# Designing a nanobody against a DUF3791 domain-containing protein

The target was a DUF3791 domain-containing protein from Oscillospiraceae, possibly a single domain of it.

Target sequence: MSRETTEFVIYIINEVANTRGLYPSKVYKVMESTGCISKYLIPFYDVLHSMSSQSVVEDVLEYVTSRGESL

Starting nanobody, numbered sequentially along the chain: EVQLVESGGGLVQPGGSLRLSCTASGMIDIIKFMGWYRQAPGNQRELAATILSNGGTIYADSVKGRFTISRDKNTVYLQMNSLKPEDTAVYYCHLFVKLPSGIYDPYWGQGTQVTVSS

Computed backbone of the complex, before any changes:
Amino acid sequence: MSRETTEFVIYIINEVANTRGLYPSKVYKVMESTGCISKYLIPFYDVLHSMSSQSVVEDVLEYVTSRGESL
Amino acid sequence: EVQLVESGGGLVQPGGSLRLSCTASGMIDIIKFMGWYRQAPGNQRELAATILSNGGTIYADSVKGRFTISRDKNTVYLQMNSLKPEDTAVYYCHLFVKLPSGIYDPYWGQGTQVTVSS
């Protein structure tokens, strides 16, 4: 995983955490366990980093919620 | 189950043109984005072009000005003009959707070969 992709993943984790008032460690665990990081953020980095962070955060929340988690 | 059907690949001389198409079928609520990645032998799969649900487009720098992506309902088209040998690759349709169940999932086509050689 490239430096740019790693920085993007960390950035999105923190944006989700800030939006929902959660600890980043909880957000990371949920995003990791649902496959949001490995199957969505990393493979589509080239598309996602060009989108607004708000749009990506909303999609992440939908992604994890659809898999039975809550953030 | 969502299925992707790709077409339009082939062999073309440098400077030539090809038009790829990819149709998504199955039960889909929302297409979030749809487009094309490509993979040349020995390389990693890389973005070529994607169209977003709002109509916005994203292109790799290497194809800007030569490739045009467009969408009509569940079909995405890639017009590839001024083709170069370095455009030789397997082109994979990609799709990120919301299903009627509420699940968000990525899908990949099986790939279509584009070969640009003199």

All structures and binding outcomes here are predictions from modeled complexes, not measurements.

## CDR3 and the target's aromatic and charged residues

In round 1, predicted binding improved greatly after Y104L. The binder's Tyr104, in CDR3, had rested against the target's Glu62 and Tyr63, with a backbone hydrogen bond to Arg67. Leucine preserved these contacts and also reached the target's Asp59, while the binder's Lys98 gained a salt bridge to Glu62. The smaller side chain may have settled more easily against this helical surface. This variant became the running best.

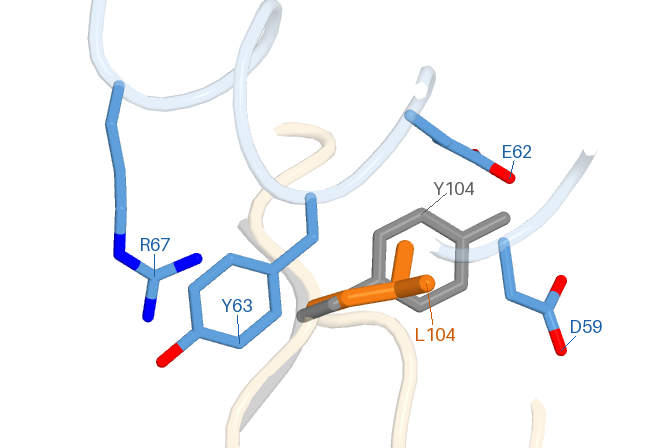
Y104L is shown with the old side chain in gray, the new one in orange, and the target's Asp59, Glu62, Tyr63 and Arg67 in blue. These views use one predicted model apiece and draw its polar contacts as dashes; a bond that most other predictions lack is treated as absent in the text.

The F96M variant of round 2 was predicted to bind far worse and was dropped. The binder's Phe96, also in CDR3, had packed against the target's Tyr40 and Tyr63. Methionine kept Tyr40 but traded Tyr63 for Phe44, and the binder's Leu104 lost touch with the target's Glu62. A flexible chain was probably a poor substitute for a flat ring among these aromatic residues.

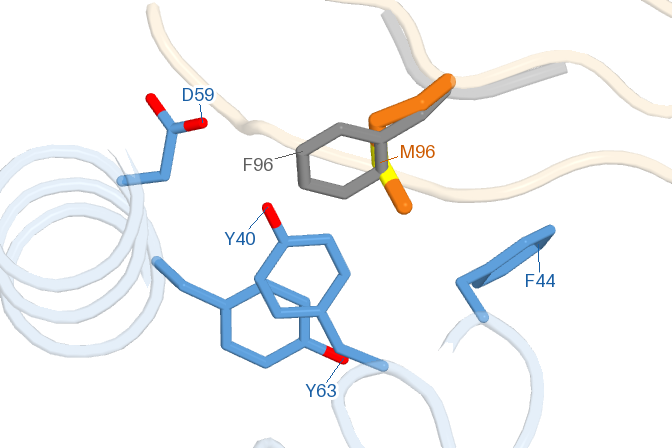
F96M is shown with the target's Tyr40, Phe44, Asp59 and Tyr63.

Round 3 evaluated F96G, which badly hurt predicted binding. Without a side chain, the binder's position 96 made no lasting contact with either target tyrosine. The binder's Leu104 now touched the target's Tyr40, but apparently could not make up for the missing ring.

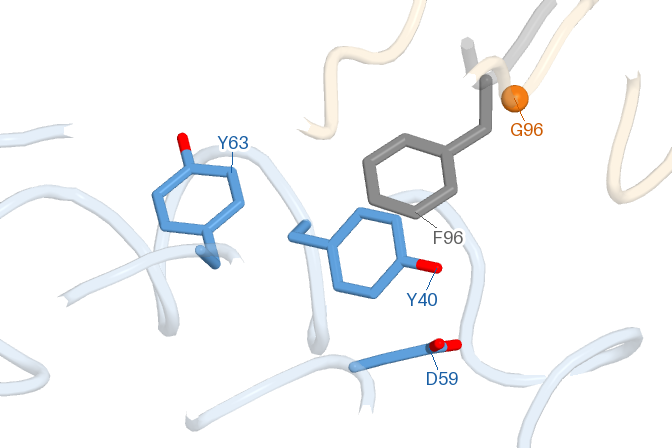
F96G is shown with the target's Tyr40, Asp59 and Tyr63.

Once G102N+I103Y+L104H+D105Y was introduced in round 4, the nanobody became a much weaker binder in the model. In its CDR3, Asn102 remained peripheral, Tyr103 hydrogen-bonded to the target's Arg67, and His104 hydrogen-bonded to the target's Glu62 but lost Asp59. Replacing the binder's Asp105 removed a salt bridge to Arg67. The new hydrogen bonds may not have repaid these losses, although no single swap could be blamed.

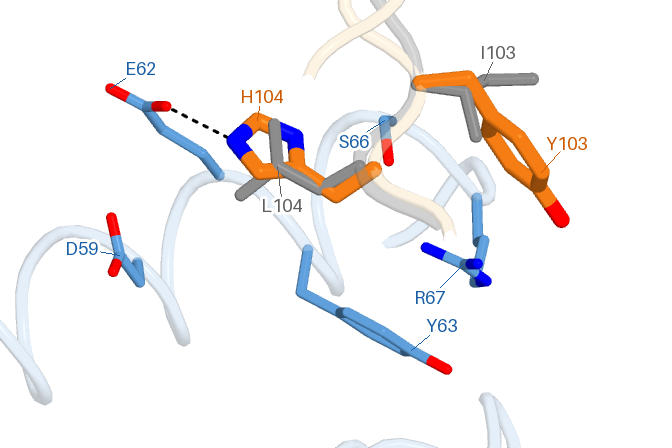
L104H and I103Y are shown with the target's Asp59, Glu62, Tyr63, Ser66 and Arg67.

## CDR1 and the hydrophobic patch

In round 5, the F33W variant's engagement with the target was expected to remain steady. The binder's Phe33, in CDR1, had lain on a hydrophobic patch formed by the target's Tyr40, Phe44, Val47 and Leu48. Tryptophan gave up Tyr40 but covered the rest, while the binder's framework residue Tyr37 lost its hold on the target's Pro43 and Phe44. The larger ring seemed tolerable without offering an advantage, so phenylalanine stayed.

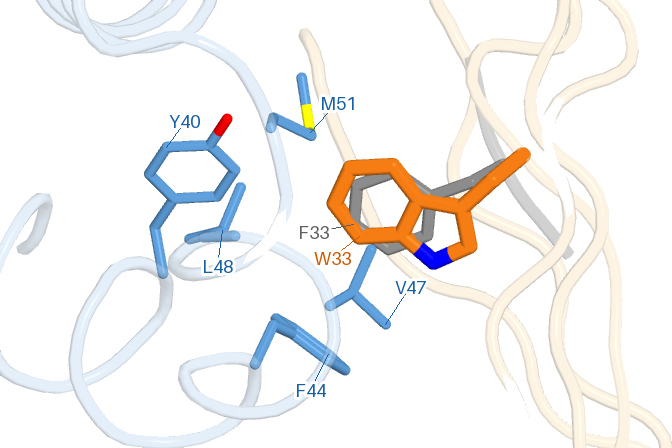
F33W is shown with the target's Tyr40, Phe44, Val47, Leu48 and Met51.

Predicted binding deteriorated sharply after F33Y in round 6. The binder's Tyr33 still touched the target's Val47 and Leu48 but lost Tyr40 and, unlike tryptophan, Phe44. Since a larger ring had been tolerated, size was an unlikely cause. More plausibly, the hydroxyl at the ring's tip was difficult to accommodate in a nonpolar patch.

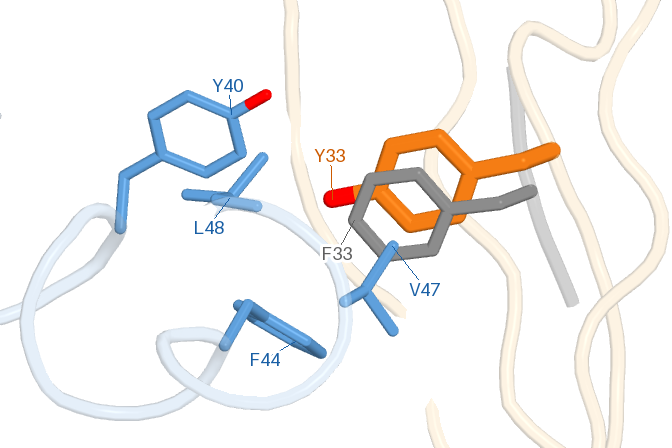
F33Y is shown with the target's Tyr40, Phe44, Val47 and Leu48.

## The CDR3 loop and its neighbors

Round 7's L104R variant brought neither a predicted gain nor a loss, and leucine was retained. The binder's Arg104 only grazed the target's Arg67, abandoning leucine's packing on Asp59, Glu62 and Tyr63. Meanwhile, the binder's Lys32 gained packing on Asp59 and a salt bridge to Glu62. This, or a general attraction between arginine and the acidic surface, may have compensated, but the contacts did not fully explain the tie.

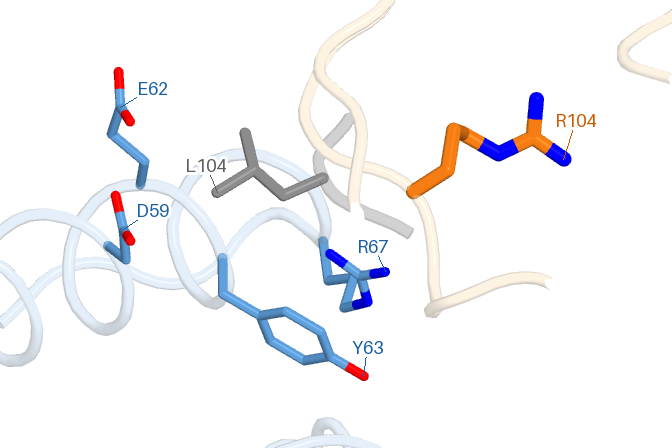
L104R is shown with the target's Asp59, Glu62, Tyr63 and Arg67.

Round 8 evaluated F33Y+L95V+F96W+L104V, which hurt predicted binding severely. The binder's Tyr33 left the hydrophobic patch for the target's Met51 and Asp59, and its Val95 lost a faint contact with Phe44. The binder's Trp96 packed on the target's Tyr40, Phe44 and Tyr63, but the shorter Val104 no longer reached Asp59 or Tyr63. F33Y had been damaging alone, so the result said little about the other swaps.

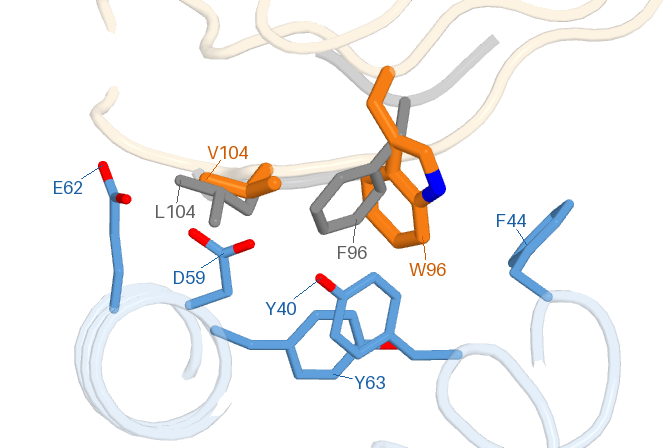
L104V and F96W are shown with the target's Tyr40, Phe44, Asp59, Glu62 and Tyr63.

With F96L in round 9, the nanobody became a far weaker binder by prediction. Its Leu96 touched the target's Tyr40 but fell short of Tyr63. As with methionine and glycine, the binder's Pro106 also lost contact with the target's Lys39. Together, these swaps suggested that position 96 needed the breadth of an aromatic ring, beyond simple hydrophobicity.

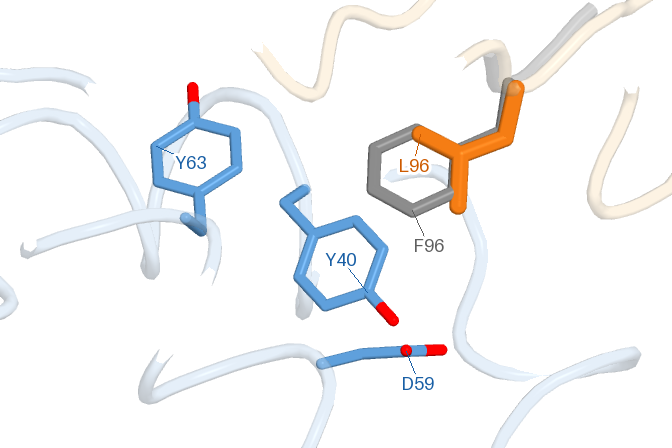
F96L is shown with the target's Tyr40, Asp59 and Tyr63.

In round 10, the P106V variant's engagement with the target was predicted to intensify. The binder's Pro106, late in CDR3, had packed on the target's Lys39 and Phe44. Valine kept only Phe44, while the binder's Phe96 gained contact with the target's Asp59. Exchanging proline's constrained ring for a compact nonpolar side chain may have let the loop seat better. This variant became the running best.

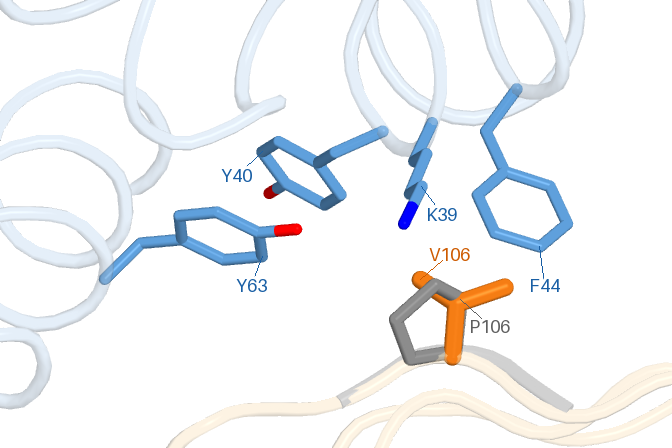
P106V is shown with the target's Lys39, Tyr40, Phe44 and Tyr63.

Predicted binding deteriorated greatly after F33L+G102A+L104G+V106T in round 11. The model could not place this binder reliably, so no new contacts could be assigned. The swaps removed the ring at binder position 33 and the side chain at 104, and put a hydroxyl at 106, which had faced the target's Phe44. Their combined loss of nonpolar surface was a plausible cause.

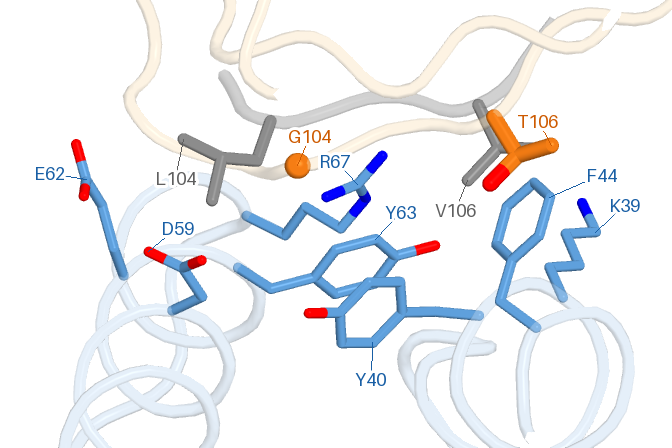
L104G and V106T are shown with the variant laid onto the earlier design's pose, beside the target's Lys39, Tyr40, Phe44, Asp59, Glu62, Tyr63 and Arg67.

## CDR2 and the contacts along CDR3

The I103L variant of round 12 showed no predicted gain or loss and was set aside. The binder's Ile103 had only brushed the target's Ser66 and Arg67, whereas leucine packed on both. Elsewhere, the binder's Phe33, Leu52 and Ile58 lost contact with the target's Tyr40, Met51 and Ser50, respectively, perhaps canceling any benefit.

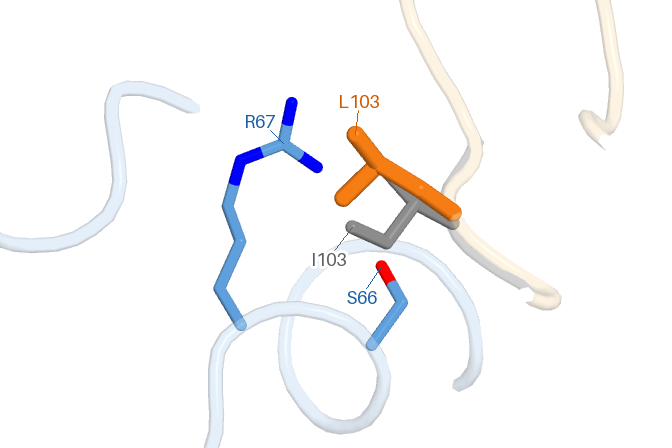
I103L is shown with the target's Ser66 and Arg67.

Round 13 evaluated N54D+G56R+V97A+I103L, which helped predicted binding. In the binder's CDR2, Asp54 stayed clear of the target and Arg56 just reached the target's Ser50. In CDR3, Ala97 made no stable contact and Leu103 packed on the target's Arg67. The binder also gained a salt bridge from Lys32 to the target's Glu62 and a backbone hydrogen bond from Leu104 to Ser66.

I103L alone had been neutral, so the gain may have involved indirect changes in loop shape, with no one swap earning the credit. All four were carried into the new running best.

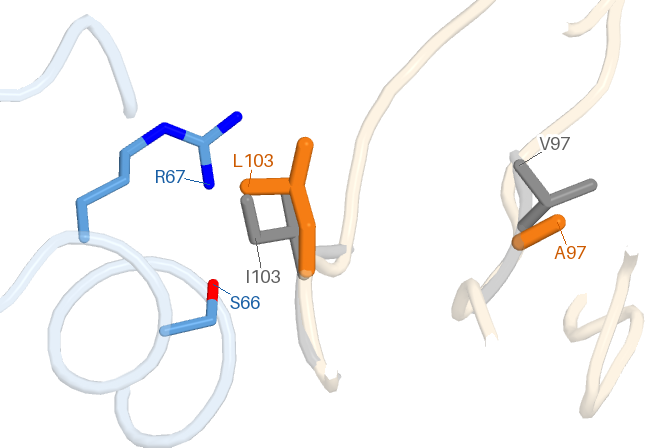
I103L and V97A are shown with the target's Ser66 and Arg67.

Once V106W was introduced in round 14, the nanobody was predicted to be a much weaker binder. Its Val106 had by then been packing on the target's Tyr40 and Phe44. Tryptophan kept Phe44 and hydrogen-bonded to the backbone of the target's Lys39, but lost Tyr40. The binder's Phe33 also lost Tyr40, and its Tyr37 lost a hydrogen bond to the backbone of the target's Pro43. The bulky ring probably disturbed the surrounding fit.

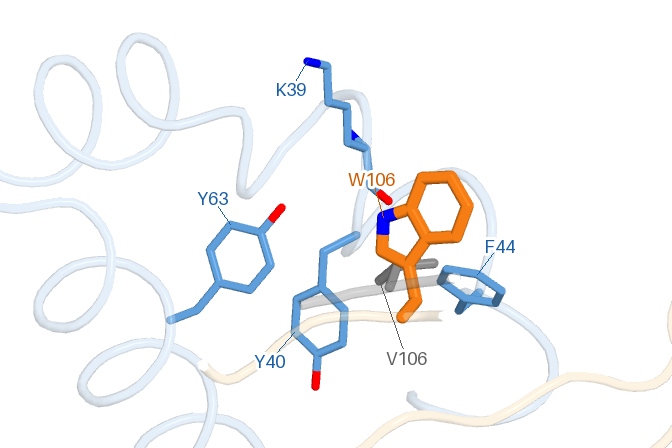
V106W is shown with the target's Lys39, Tyr40, Phe44 and Tyr63.

In round 15, the L52M variant's engagement with the target was expected to hold steady. Both side chains at this CDR2 position packed on the target's Met51, and nothing else changed. Either nonpolar residue appeared adequate, and the running best kept leucine.

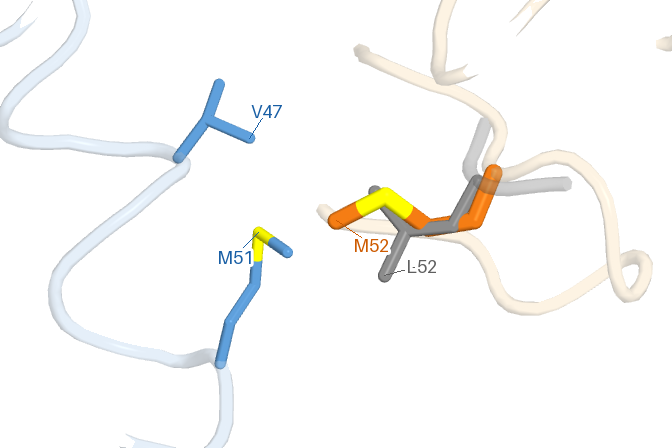
L52M is shown with the target's Val47 and Met51.

Predicted binding deteriorated after L104Q in round 16. The binder's Gln104 kept the backbone hydrogen bonds to the target's Ser66 and Arg67 and added a hydrogen bond to the backbone of Asp59. However, it lost leucine's packing on the target's Asp59 and Tyr63. A neutral amide may have offered neither leucine's nonpolar fit nor arginine's favorable charge.

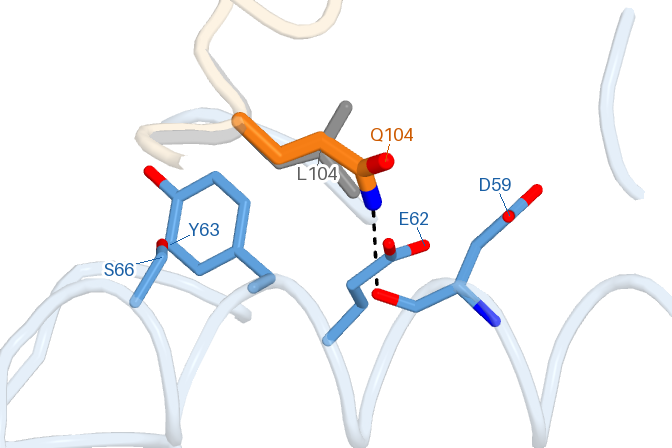
L104Q is shown with the target's Asp59, Glu62, Tyr63 and Ser66.

Round 17's L104D variant was predicted to bind worse and was dropped. The binder's Asp104 retained the backbone hydrogen bonds and still touched the target's Glu62 and Tyr63, but lost Asp59. It also placed a negative charge close to that of Glu62, and repulsion probably contributed to the decline.

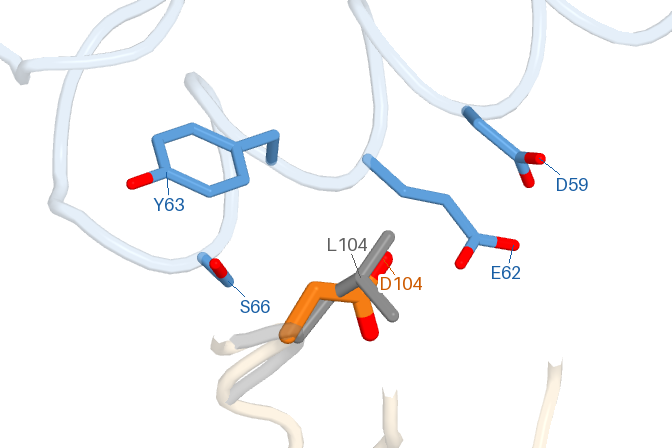
L104D is shown with the target's Asp59, Glu62, Tyr63 and Ser66.

Round 18 evaluated S53G, which neither helped nor hurt predicted binding. Neither serine nor glycine at this CDR2 position made lasting contact with the target, so there was probably little to lose or gain. Serine was retained.

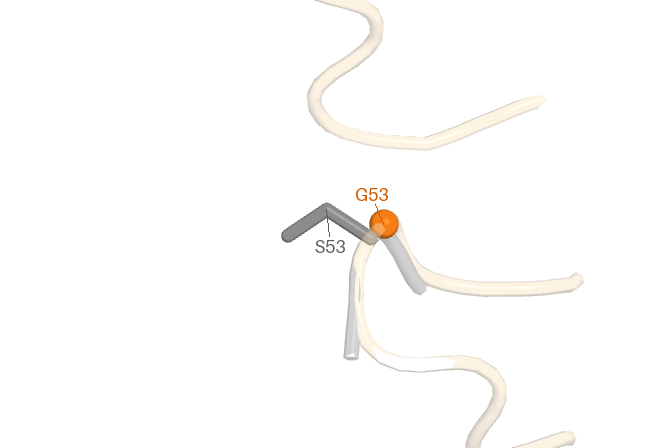
S53G is shown with no target residue close enough to be drawn.

## What the target wants from a binder

The best design came from round 13 and carried N54D+G56R+V97A+I103L+Y104L+P106V. It was predicted to bind far better than the starting nanobody, with a confidently modeled interface.

Final sequence: EVQLVESGGGLVQPGGSLRLSCTASGMIDIIKFMGWYRQAPGNQRELAATILSDGRTIYADSVKGRFTISRDKNTVYLQMNSLKPEDTAVYYCHLFAKLPSGLLDVYWGQGTQVTVSS

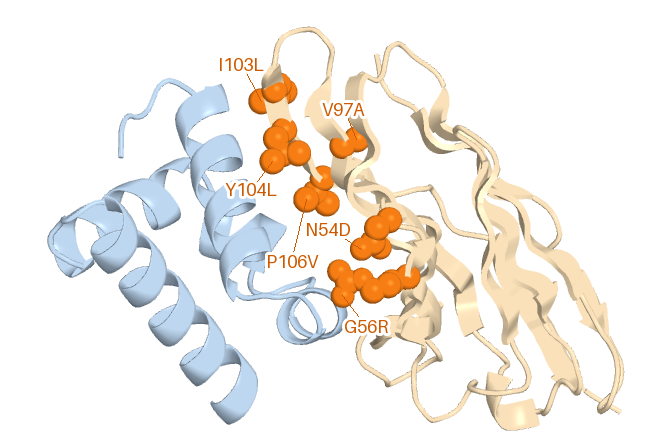
The whole final complex is shown with the target in pale blue, the binder in pale orange, and side chains that differ from the start as orange spheres.

The predictions favored nonpolar coverage of the target's Tyr40, Phe44, Val47 and Leu48. This called for phenylalanine or tryptophan at binder position 33, phenylalanine at 96, and a compact valine at 106. The binder's Tyr37, His94 and Trp108 also lay against Phe44, although they were never varied. Leucine or methionine at binder position 52 served equally well against the target's Met51.

Along the target's helix from Asp59 to Arg67, the predictions favored leucine at binder position 104, with arginine comparable in an earlier design. Complementary charges surrounded it: the binder's Lys32 paired with the target's Asp59 and Glu62, its Lys98 with Glu62, and its Asp105 with Arg67.

The predictions argued against tyrosine at binder position 33, methionine, leucine or glycine at 96, tryptophan at 106, and tyrosine, glutamine or aspartate at 104. Added hydrogen bonds repeatedly accompanied weaker predicted binding when packing was lost, so the models favored preserving the nonpolar fit first.